Editing a minibinder against a DUF7674 domain-containing protein

The target is a DUF7674 domain-containing protein from Bacteroidota.

Target sequence: MNDFEKLDIFISKIVKDKLYEMVPEYSYYENEETGIYFFMNEFTSALIDEIEQSQSNKFIDNSFEFINSLGESHNLEIVNIVKVGVLEILYTSEKLKREKIEELLSEKLKPIFRSFSKYYY

Starting binder sequence: GSLSAKEILDAFEALLEKAGLLGDPKLAAQRAKMEALKKDPDAKGKVPSEVFSVMIETMEVIYDTKSKKINFEFFELFDIAKAKAQEAEQ

Predicted structure:
């Protein structure tokens, strides 16, 4: 495994560890071979379900703190994990109001979220 | 910007120190390599593949036991070092 591939593995592990640290409410029985995008998609699906059932709770608040903290990264791979693994799914969910989701995003993530309007109705 | 090998490694060591990892005895070899690379006069805004490699080796040494002390700031430096290593291969 070359150094570039090793970096991708470290990024994936740190993002997962950060999620469990920041969002202790999230309970997922992970397979260690689970790719980072699938892992983030499962997390986002759980978040969508919780938002649909509740206006606000600790899981929702901590989840957006985590999502926004990833958005502060200048690492292109981490930003792409957030963009594709979380924001695209939030944007395309028929269960959610896009304006409400946008209000919860950091100023850095808002334009990335809005950019999906180029691809989705 | 274009960062030298010294600037990248100084920033990396500062992050290790902030995390309480810079003095870890398991990193003795990596610290010696980093020190030698920082003194390399051929760092004309270029980060050689050896800078990227020693940063990866350092992460390999500490990740298995100290991964919770590693934050996203490390990966900004890795992205910079990666880009420089890729340019050097051209």
């Amino acid at each position: 495994m070359n150094d570039f591939e090793k970096l991708d593995i470290f990024i994936s592990k740190i993002v997962k560890d950060k999620l469990y640290e920041m969002v202790p409410e999230y309970s997922y029985y992970e397979n260690e071979e689970t790719g980072i995008y699938f892992f983030m998609n499962e997390f986002t699906s759980a978040l969508i379900d919780e938002i649909e059932q509740s206006q606000s709770n600790k899981f929702i608040d901590n989840s957006f703190e985590f999502i926004n903290s990833l958005g502060e990264s200048h690492n292109l791979e981490i930003v792409n994990i957030v963009k594709v693994g979380v924001l695209e799914i939030l944007y395309t969910s028929e269960k959610l109001k896009r304006e409400k989701i946008e209000e919860l995003l950091s100023e850095k993530l808002k334009p990335i979220f809005r950019s999906f309007s180029k691809y989705y109705y | 910007g274009s960062l030298s090998a010294k600037e990248i490694l100084d920033a990396f060591e500062a992050l290790l120190e902030k995390a309480g990892l810079l003095g870890d005895p398991k990193l003795a070899a990596q610290r010696a390599k980093m020190e030698a690379l920082k003194k390399d006069p051929d760092a004309k805004g270029k980060v050689p593949s050896e800078v990227f490699s020693v940063m990866i080796e350092t992460m390999e040494v500490i990740y298995d036991t100290k991964s919770k002390k590693i934050n996203f700031e490390f990966f900004e430096l890795f992205d910079i070092a990666k880009a420089k290593a890729q340019e050097a291969e051209q």

All structures and binding outcomes here are computed predictions, presumably reasonable but never measured.

The first mutant changes the binder's I to L at position 56 and E to K at position 60, both in helix 3. Owing to these edits, the predicted complex strengthens greatly. L56 stays against target D3 and L7 but leaves K6, while K60 keeps the contact with target F10 and gives up the salt bridge to K6. Farther away, binder I70 and F72 gain backbone hydrogen bonds to target K18 and S73, respectively, and F72 reaches target S69. The binder may be settling better as a whole, though neither edit can be credited alone. Both are carried forward.

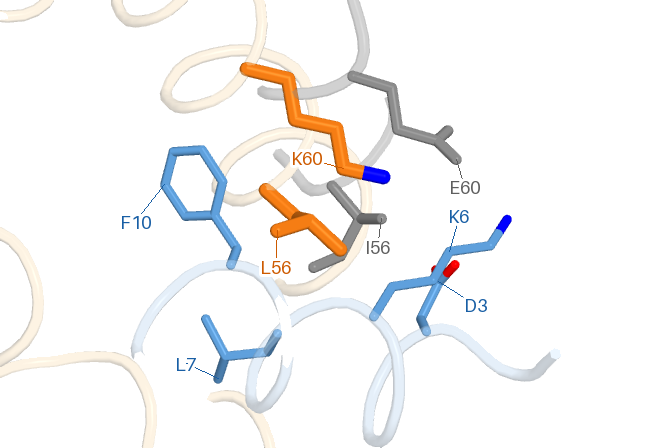
I to L at position 56 and E to K at position 60, with old side chains gray, new ones orange, and target D3, K6, L7 and F10 blue. Throughout, dashed lines are the polar contacts of just the one model drawn; the description keeps to bonds found in a majority of the models.

It is G to A at position 45 and K to N at position 66 that come next, and predicted binding improves. Both positions lie in loops and make no lasting contact with the target before or after, so the contacts do not explain the gain. Both edits join the best design so far.

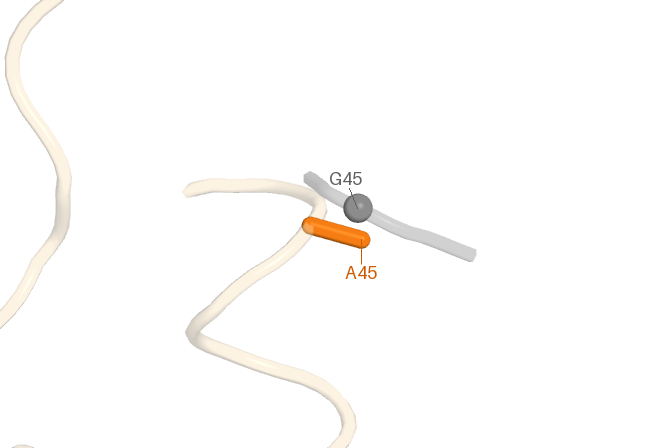
G to A at position 45, with no target residue near enough to draw.

The mutant with Y to L at position 63 and K to R at position 68 gives a large loss in predicted affinity. In helix 3, Y63 lies against target F10, K13, I14 and D17 and hydrogen-bonds to D17. Leucine, shorter and without a hydroxyl, retains only F10 and I14. Loop residue 68 merely grazes the target in either form, making the tyrosine the likelier source of the loss. Neither edit is kept.

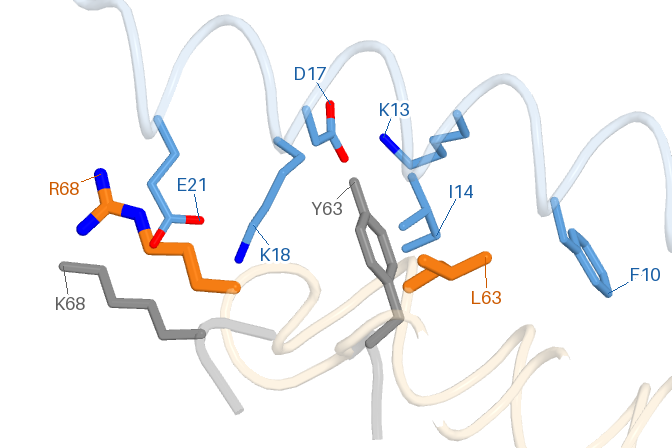
Y to L at position 63 and K to R at position 68, with target F10, K13, I14, D17, K18 and E21.

Owing to D to V at position 79 and Q to W at position 86, both in helix 4, the modelled complex weakens sharply. In the best design so far, D79 hydrogen-bonds to the backbone of target L76, and Q86 rests on target F4. A valine side chain cannot make that bond, and tryptophan needs more room, but the mutant has no reliable placement in which to check either idea. The pair is dropped.

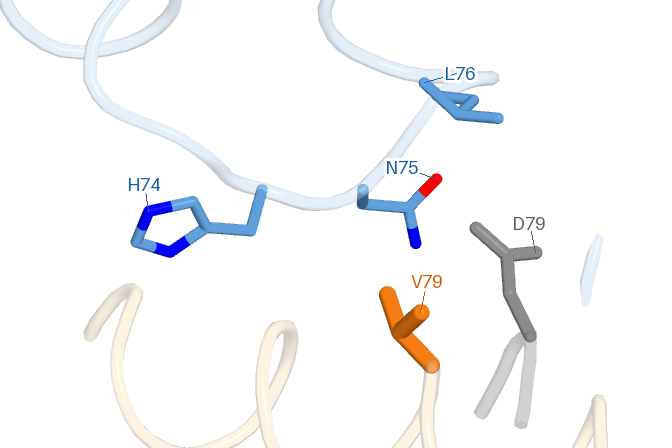
D to V at position 79, with target H74, N75 and L76.

The edits considered next are K to E at position 68 and F to W at position 78, and predicted binding becomes far worse. Binder K68 skims target K18 and E21, while F78, in helix 4, sits against target L7. Repulsion from E21 or crowding near L7 is conceivable, but the new arrangement is too uncertain to tell. Both are set aside.

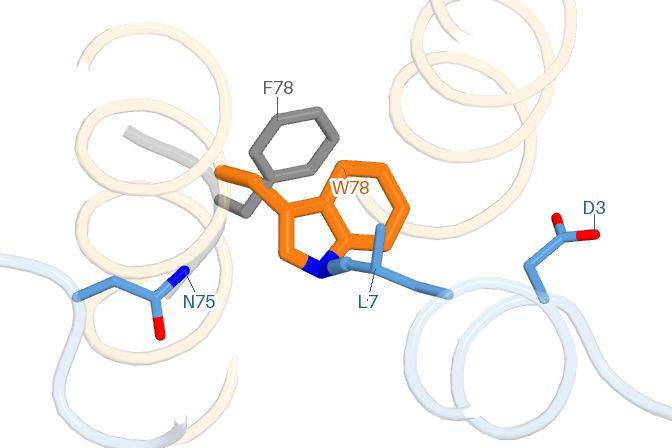
F to W at position 78, with target D3, L7 and N75.

The mutant with F to W at position 52, in helix 3, shows a steep fall in predicted affinity. Tryptophan meets the same target residues as phenylalanine, D3, F4 and L7. However, binder S53 loses its hydrogen bond to target D3, and binder L56 parts from target K6. The larger ring seems to fit only at its neighbours' expense, and F52 stays.

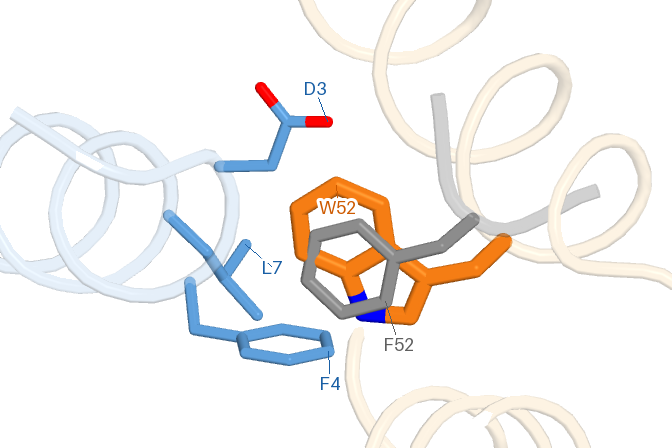
F to W at position 52, with target D3, F4 and L7.

Owing to F to E at position 72, in helix 4, the computed complex becomes much weaker. F72 nestles among target V15, K18, S69, L70 and I78. Glutamate instead lies by target S73 and H74, bonding to the H74 backbone, and binder I70 loses its hold on target I14 and K18. A charged group probably cannot replace a ring in this largely nonpolar pocket. The edit is discarded.

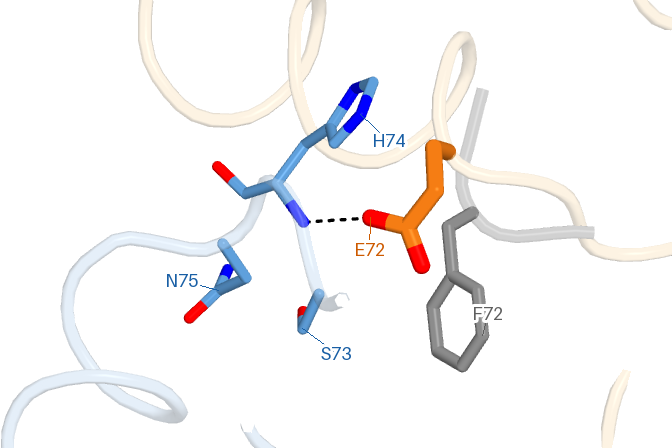
F to E at position 72, with target S73, H74 and N75 and the old binder laid onto the new pose.

It is F to Y at position 72 and F to K at position 75 that are tested here, and predicted binding worsens greatly. F75, also in helix 4, lies among target L7, F10, I11, I14, N75 and I78. Burying a lysine there would presumably be costly, but no dependable bound structure emerges, and the tyrosine's share is unknown. Both phenylalanines remain.

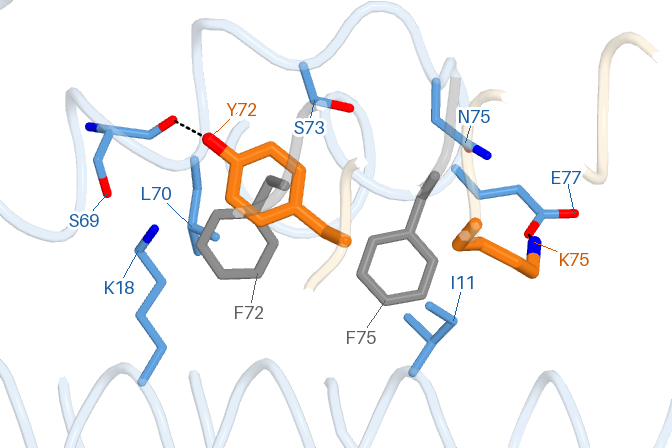
F to Y at position 72 and F to K at position 75, with target I11, K18, S69, L70, S73, N75 and E77.

The mutant with L to V at position 56 brings a large drop in predicted affinity. In the best design so far, L56 touches target K6 and L7, whereas valine reaches only K6. Binder M59 and Y63 also slip off target F10. Valine is shorter and branches close to the backbone, which may seat helix 3 less well. Leucine is retained.

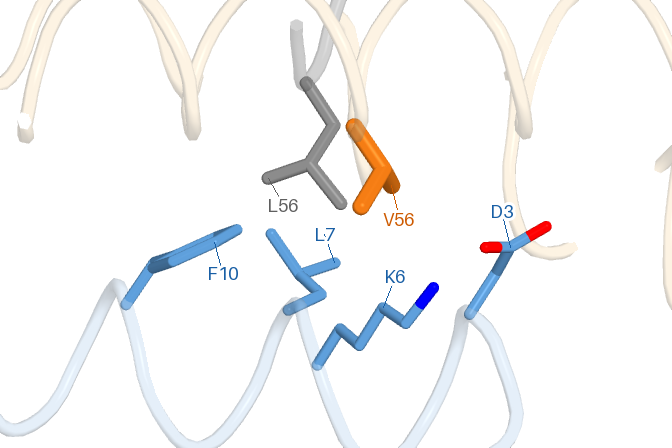
L to V at position 56, with target D3, K6, L7 and F10.

With F to V at position 75 and E to W at position 76, the predicted complex weakens severely. Valine is probably too small to span the hydrophobic surface beneath F75, and tryptophan removes the carboxylate of E76, which hydrogen-bonds to target H74. The mutant cannot be placed with confidence, so these remain inferences. Neither edit goes forward.

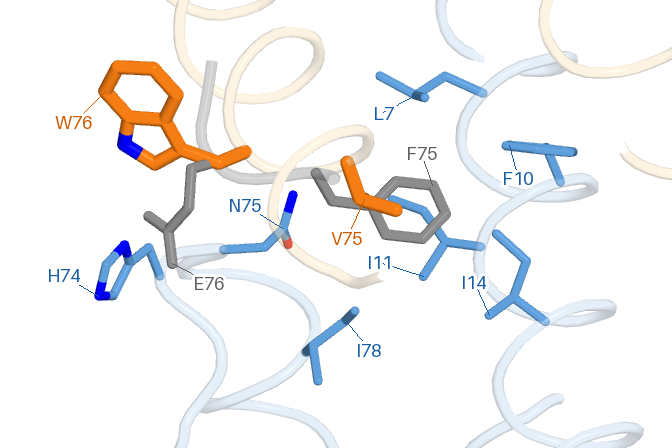
F to V at position 75 and E to W at position 76, with target L7, F10, I11, I14, H74, N75 and I78.

Here the edits are M to V at position 59, in helix 3, and K to F at position 82, in helix 4, and binding is predicted to be far worse. Each position keeps its target partner, F10 and F4 respectively. Yet binder L56 leaves target K6, binder Q86 leaves target F4, and binder E76 loses its bond to the target's H74 backbone. The new shapes may disturb the surrounding fit, and both are rejected.

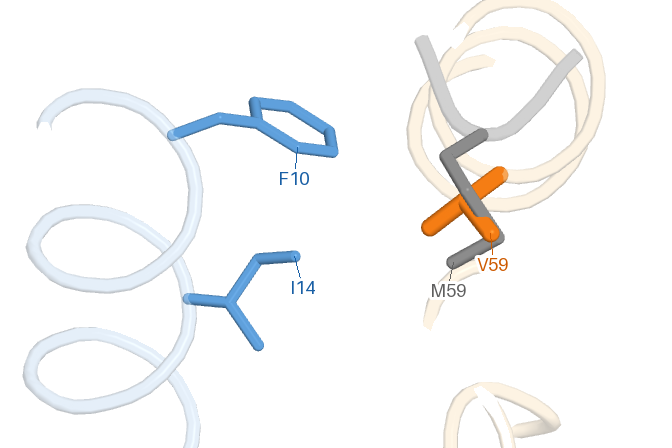
M to V at position 59, with target F10 and I14.

The mutant with F to I at position 52 and E to D at position 76 has much lower predicted affinity. Isoleucine holds target F4 but no longer reaches D3 or L7, and binder Q86 also comes off F4. D76 keeps the hydrogen bonds to target H74 and adds bonds to S73 and the N75 backbone. The lost packing appears to outweigh these additions, and the pair is not kept.

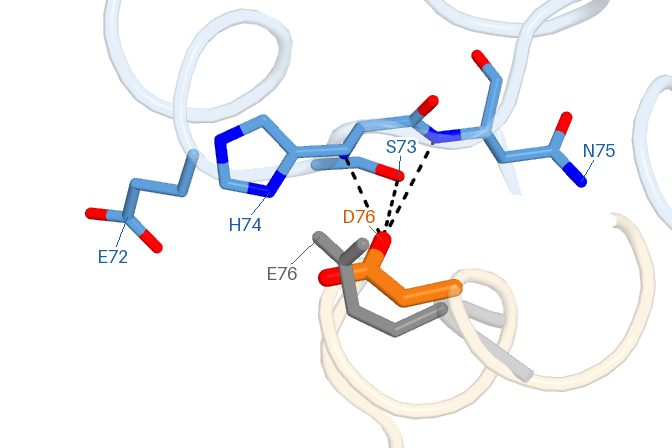
E to D at position 76, with target E72, S73, H74 and N75.

Owing to E to D at position 76 alone, the predicted complex strengthens. Aspartate preserves the bonds to target H74 and its backbone, and hydrogen-bonds to target S73, which glutamate only touched. The shorter side chain seems better matched to this target loop. Binder K68 also gains a backbone hydrogen bond to target K18, although binder E73 now approaches the like-charged target E72 and binder L56 leaves target K6. D76 enters the best design so far, and its result points to isoleucine 52 as the previous mutant's problem.

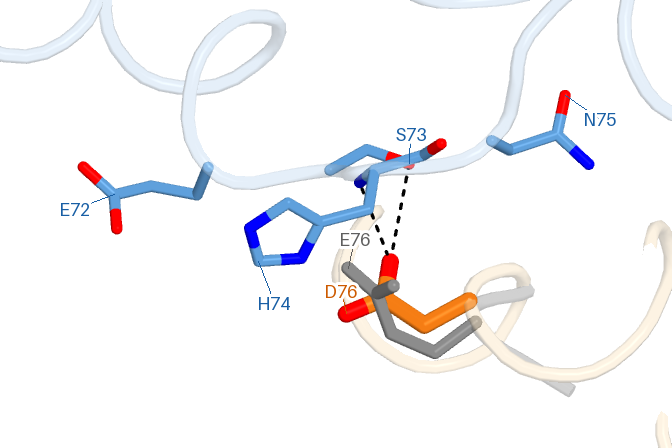
E to D at position 76, beside target E72, S73, H74 and N75.

It is F to L at position 72 that is examined next, and predicted binding worsens markedly. Leucine still meets target K18, L70 and I78 but misses V15 and S69, and the backbone bond to target S73 disappears. So do those from binder K68 and I70 to target K18. Hydrophobicity alone seems insufficient without the ring's size and shape. F72 is kept.

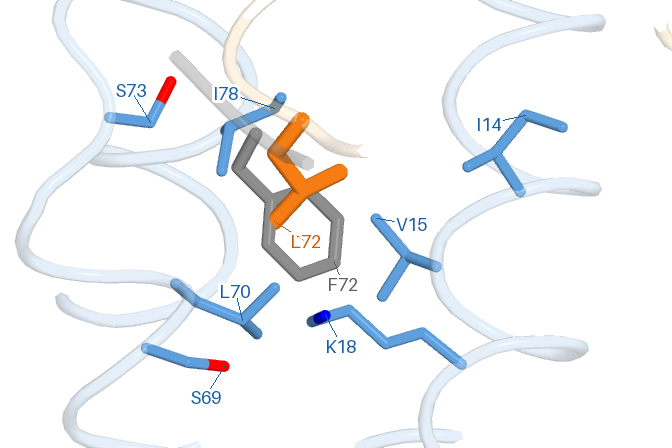
F to L at position 72, with target I14, V15, K18, S69, L70, S73 and I78.

The mutant with F to Y at position 52 and K to R at position 68 suffers a large loss in predicted affinity. Tyrosine keeps target D3, F4 and L7, and arginine even adds a salt bridge to target E21, so the contacts do not account for the result. Neither edit is adopted.

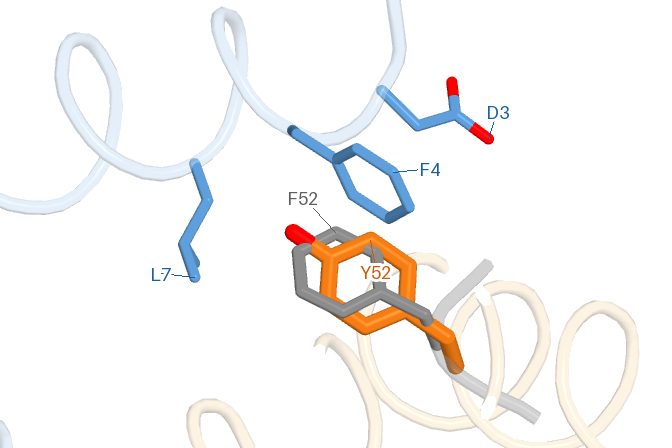
F to Y at position 52, with target D3, F4 and L7.

Owing to F to H at position 52 and S to P at position 53, the modelled complex weakens greatly, leaving no trustworthy bound arrangement. Histidine offers a more polar ring to target F4 and L7. Proline removes the serine that hydrogen-bonds to target D3 and may distort helix 3. Either could be responsible, and both are dropped.

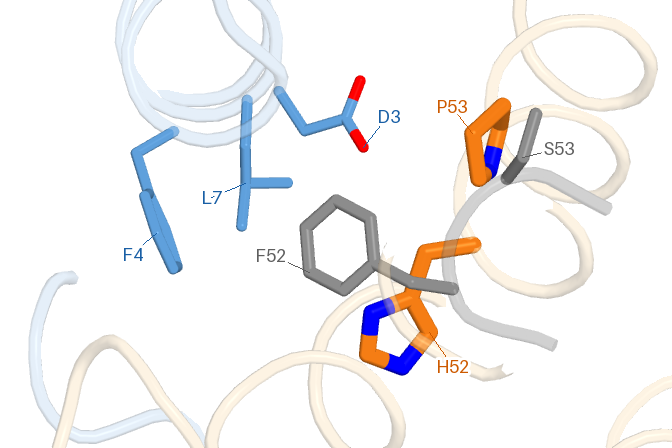
F to H at position 52 and S to P at position 53, with target D3, F4 and L7.

The next edit is F to D at position 72, and predicted binding is far poorer. Like glutamate, aspartate abandons the pocket lined by target V15, L70 and I78, hydrogen-bonding instead to target S73 and the H74 backbone. Binder I70 again loses target I14. Polar bonds at the rim apparently cannot repay the lost burial, so the edit is discarded.

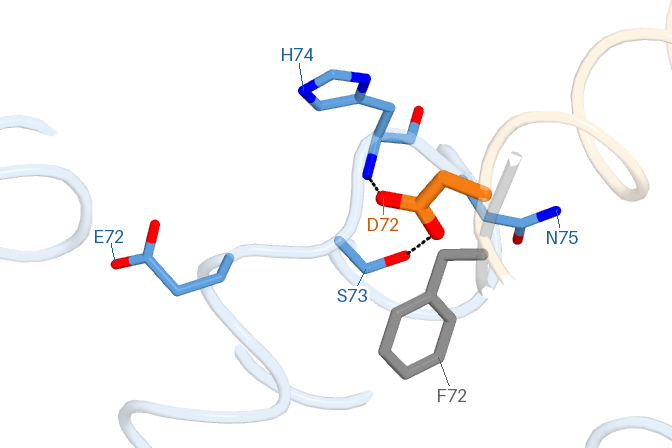
F to D at position 72, with target E72, S73, H74 and N75 and the old binder laid onto the new pose.

The mutant with F to K at position 72 shows a severe decline in predicted affinity. Its position on the target is too uncertain to describe new contacts. Together with the acidic mutants, it suggests that the pocket around F72 tolerates neither sign of charge. Phenylalanine stays.

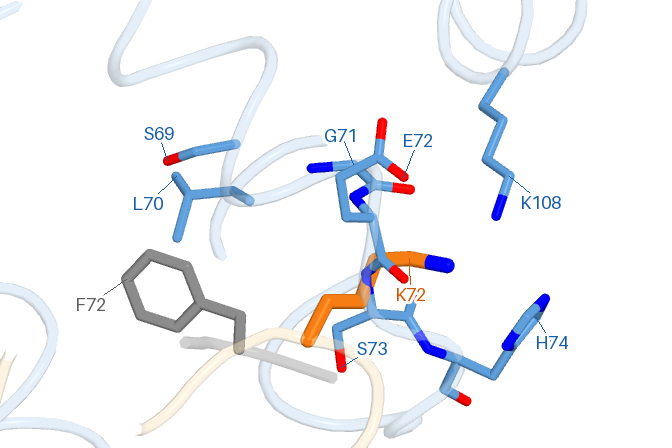
F to K at position 72, laid onto the earlier design's pose, with target S69 through H74 and K108.

With L to A at position 56 and D to I at position 79, the computed complex becomes far weaker. Alanine is probably too short to reach target L7 as leucine does, and an isoleucine side chain cannot replace the bond from D79 to the target's L76 backbone. No reliable structure separates these possibilities, and neither edit is kept.

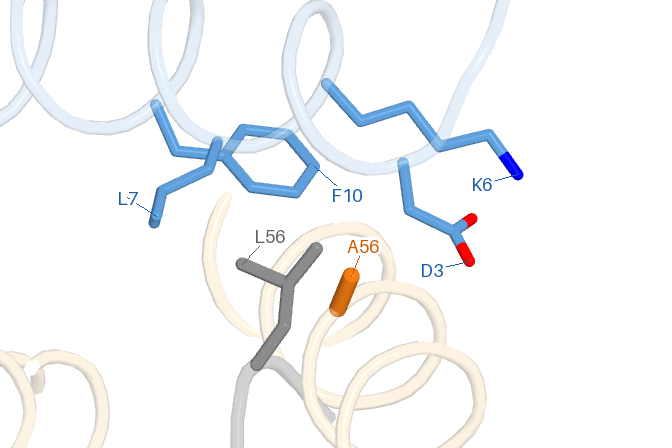
L to A at position 56, with target D3, K6, L7 and F10.

The best design overall carries A45, L56, K60, N66 and D76. Its interface is confidently modelled, and it is predicted to bind far better than the starting binder.

Final binder sequence: GSLSAKEILDAFEALLEKAGLLGDPKLAAQRAKMEALKKDPDAKAKVPSEVFSVMLETMKVIYDTNSKKINFEFFDLFDIAKAKAQEAEQ

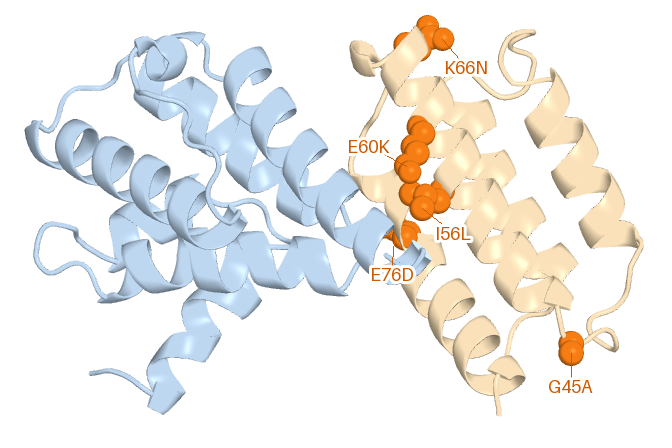
The whole final complex, with the target pale blue, the binder pale orange, and side chains that differ from the start as orange spheres.

The predictions favor a binder that covers this target's hydrophobic helical surface with closely fitted rings: F52 against target F4 and L7, F75 among target L7, F10, I11, I14 and I78, and F72 in the pocket of target V15, L70 and I78. Single edits support phenylalanine at 52 and especially 72, along with leucine over valine at 56. Evidence for F75, F78, M59 and Y63, which also bonds to target D17, comes only from paired edits.

Around this core, the predictions favor short polar side chains, most clearly binder D76 against target S73 and H74, and more tentatively S53 at target D3 and D79 at the target's L76 backbone. They disfavor charge or a smaller side chain at 72, probably also at 75, extra bulk at 52, and shortening at 56. Salt bridges are a poor guide here, since predicted binding rises in a mutant that loses one and falls in a mutant that gains one.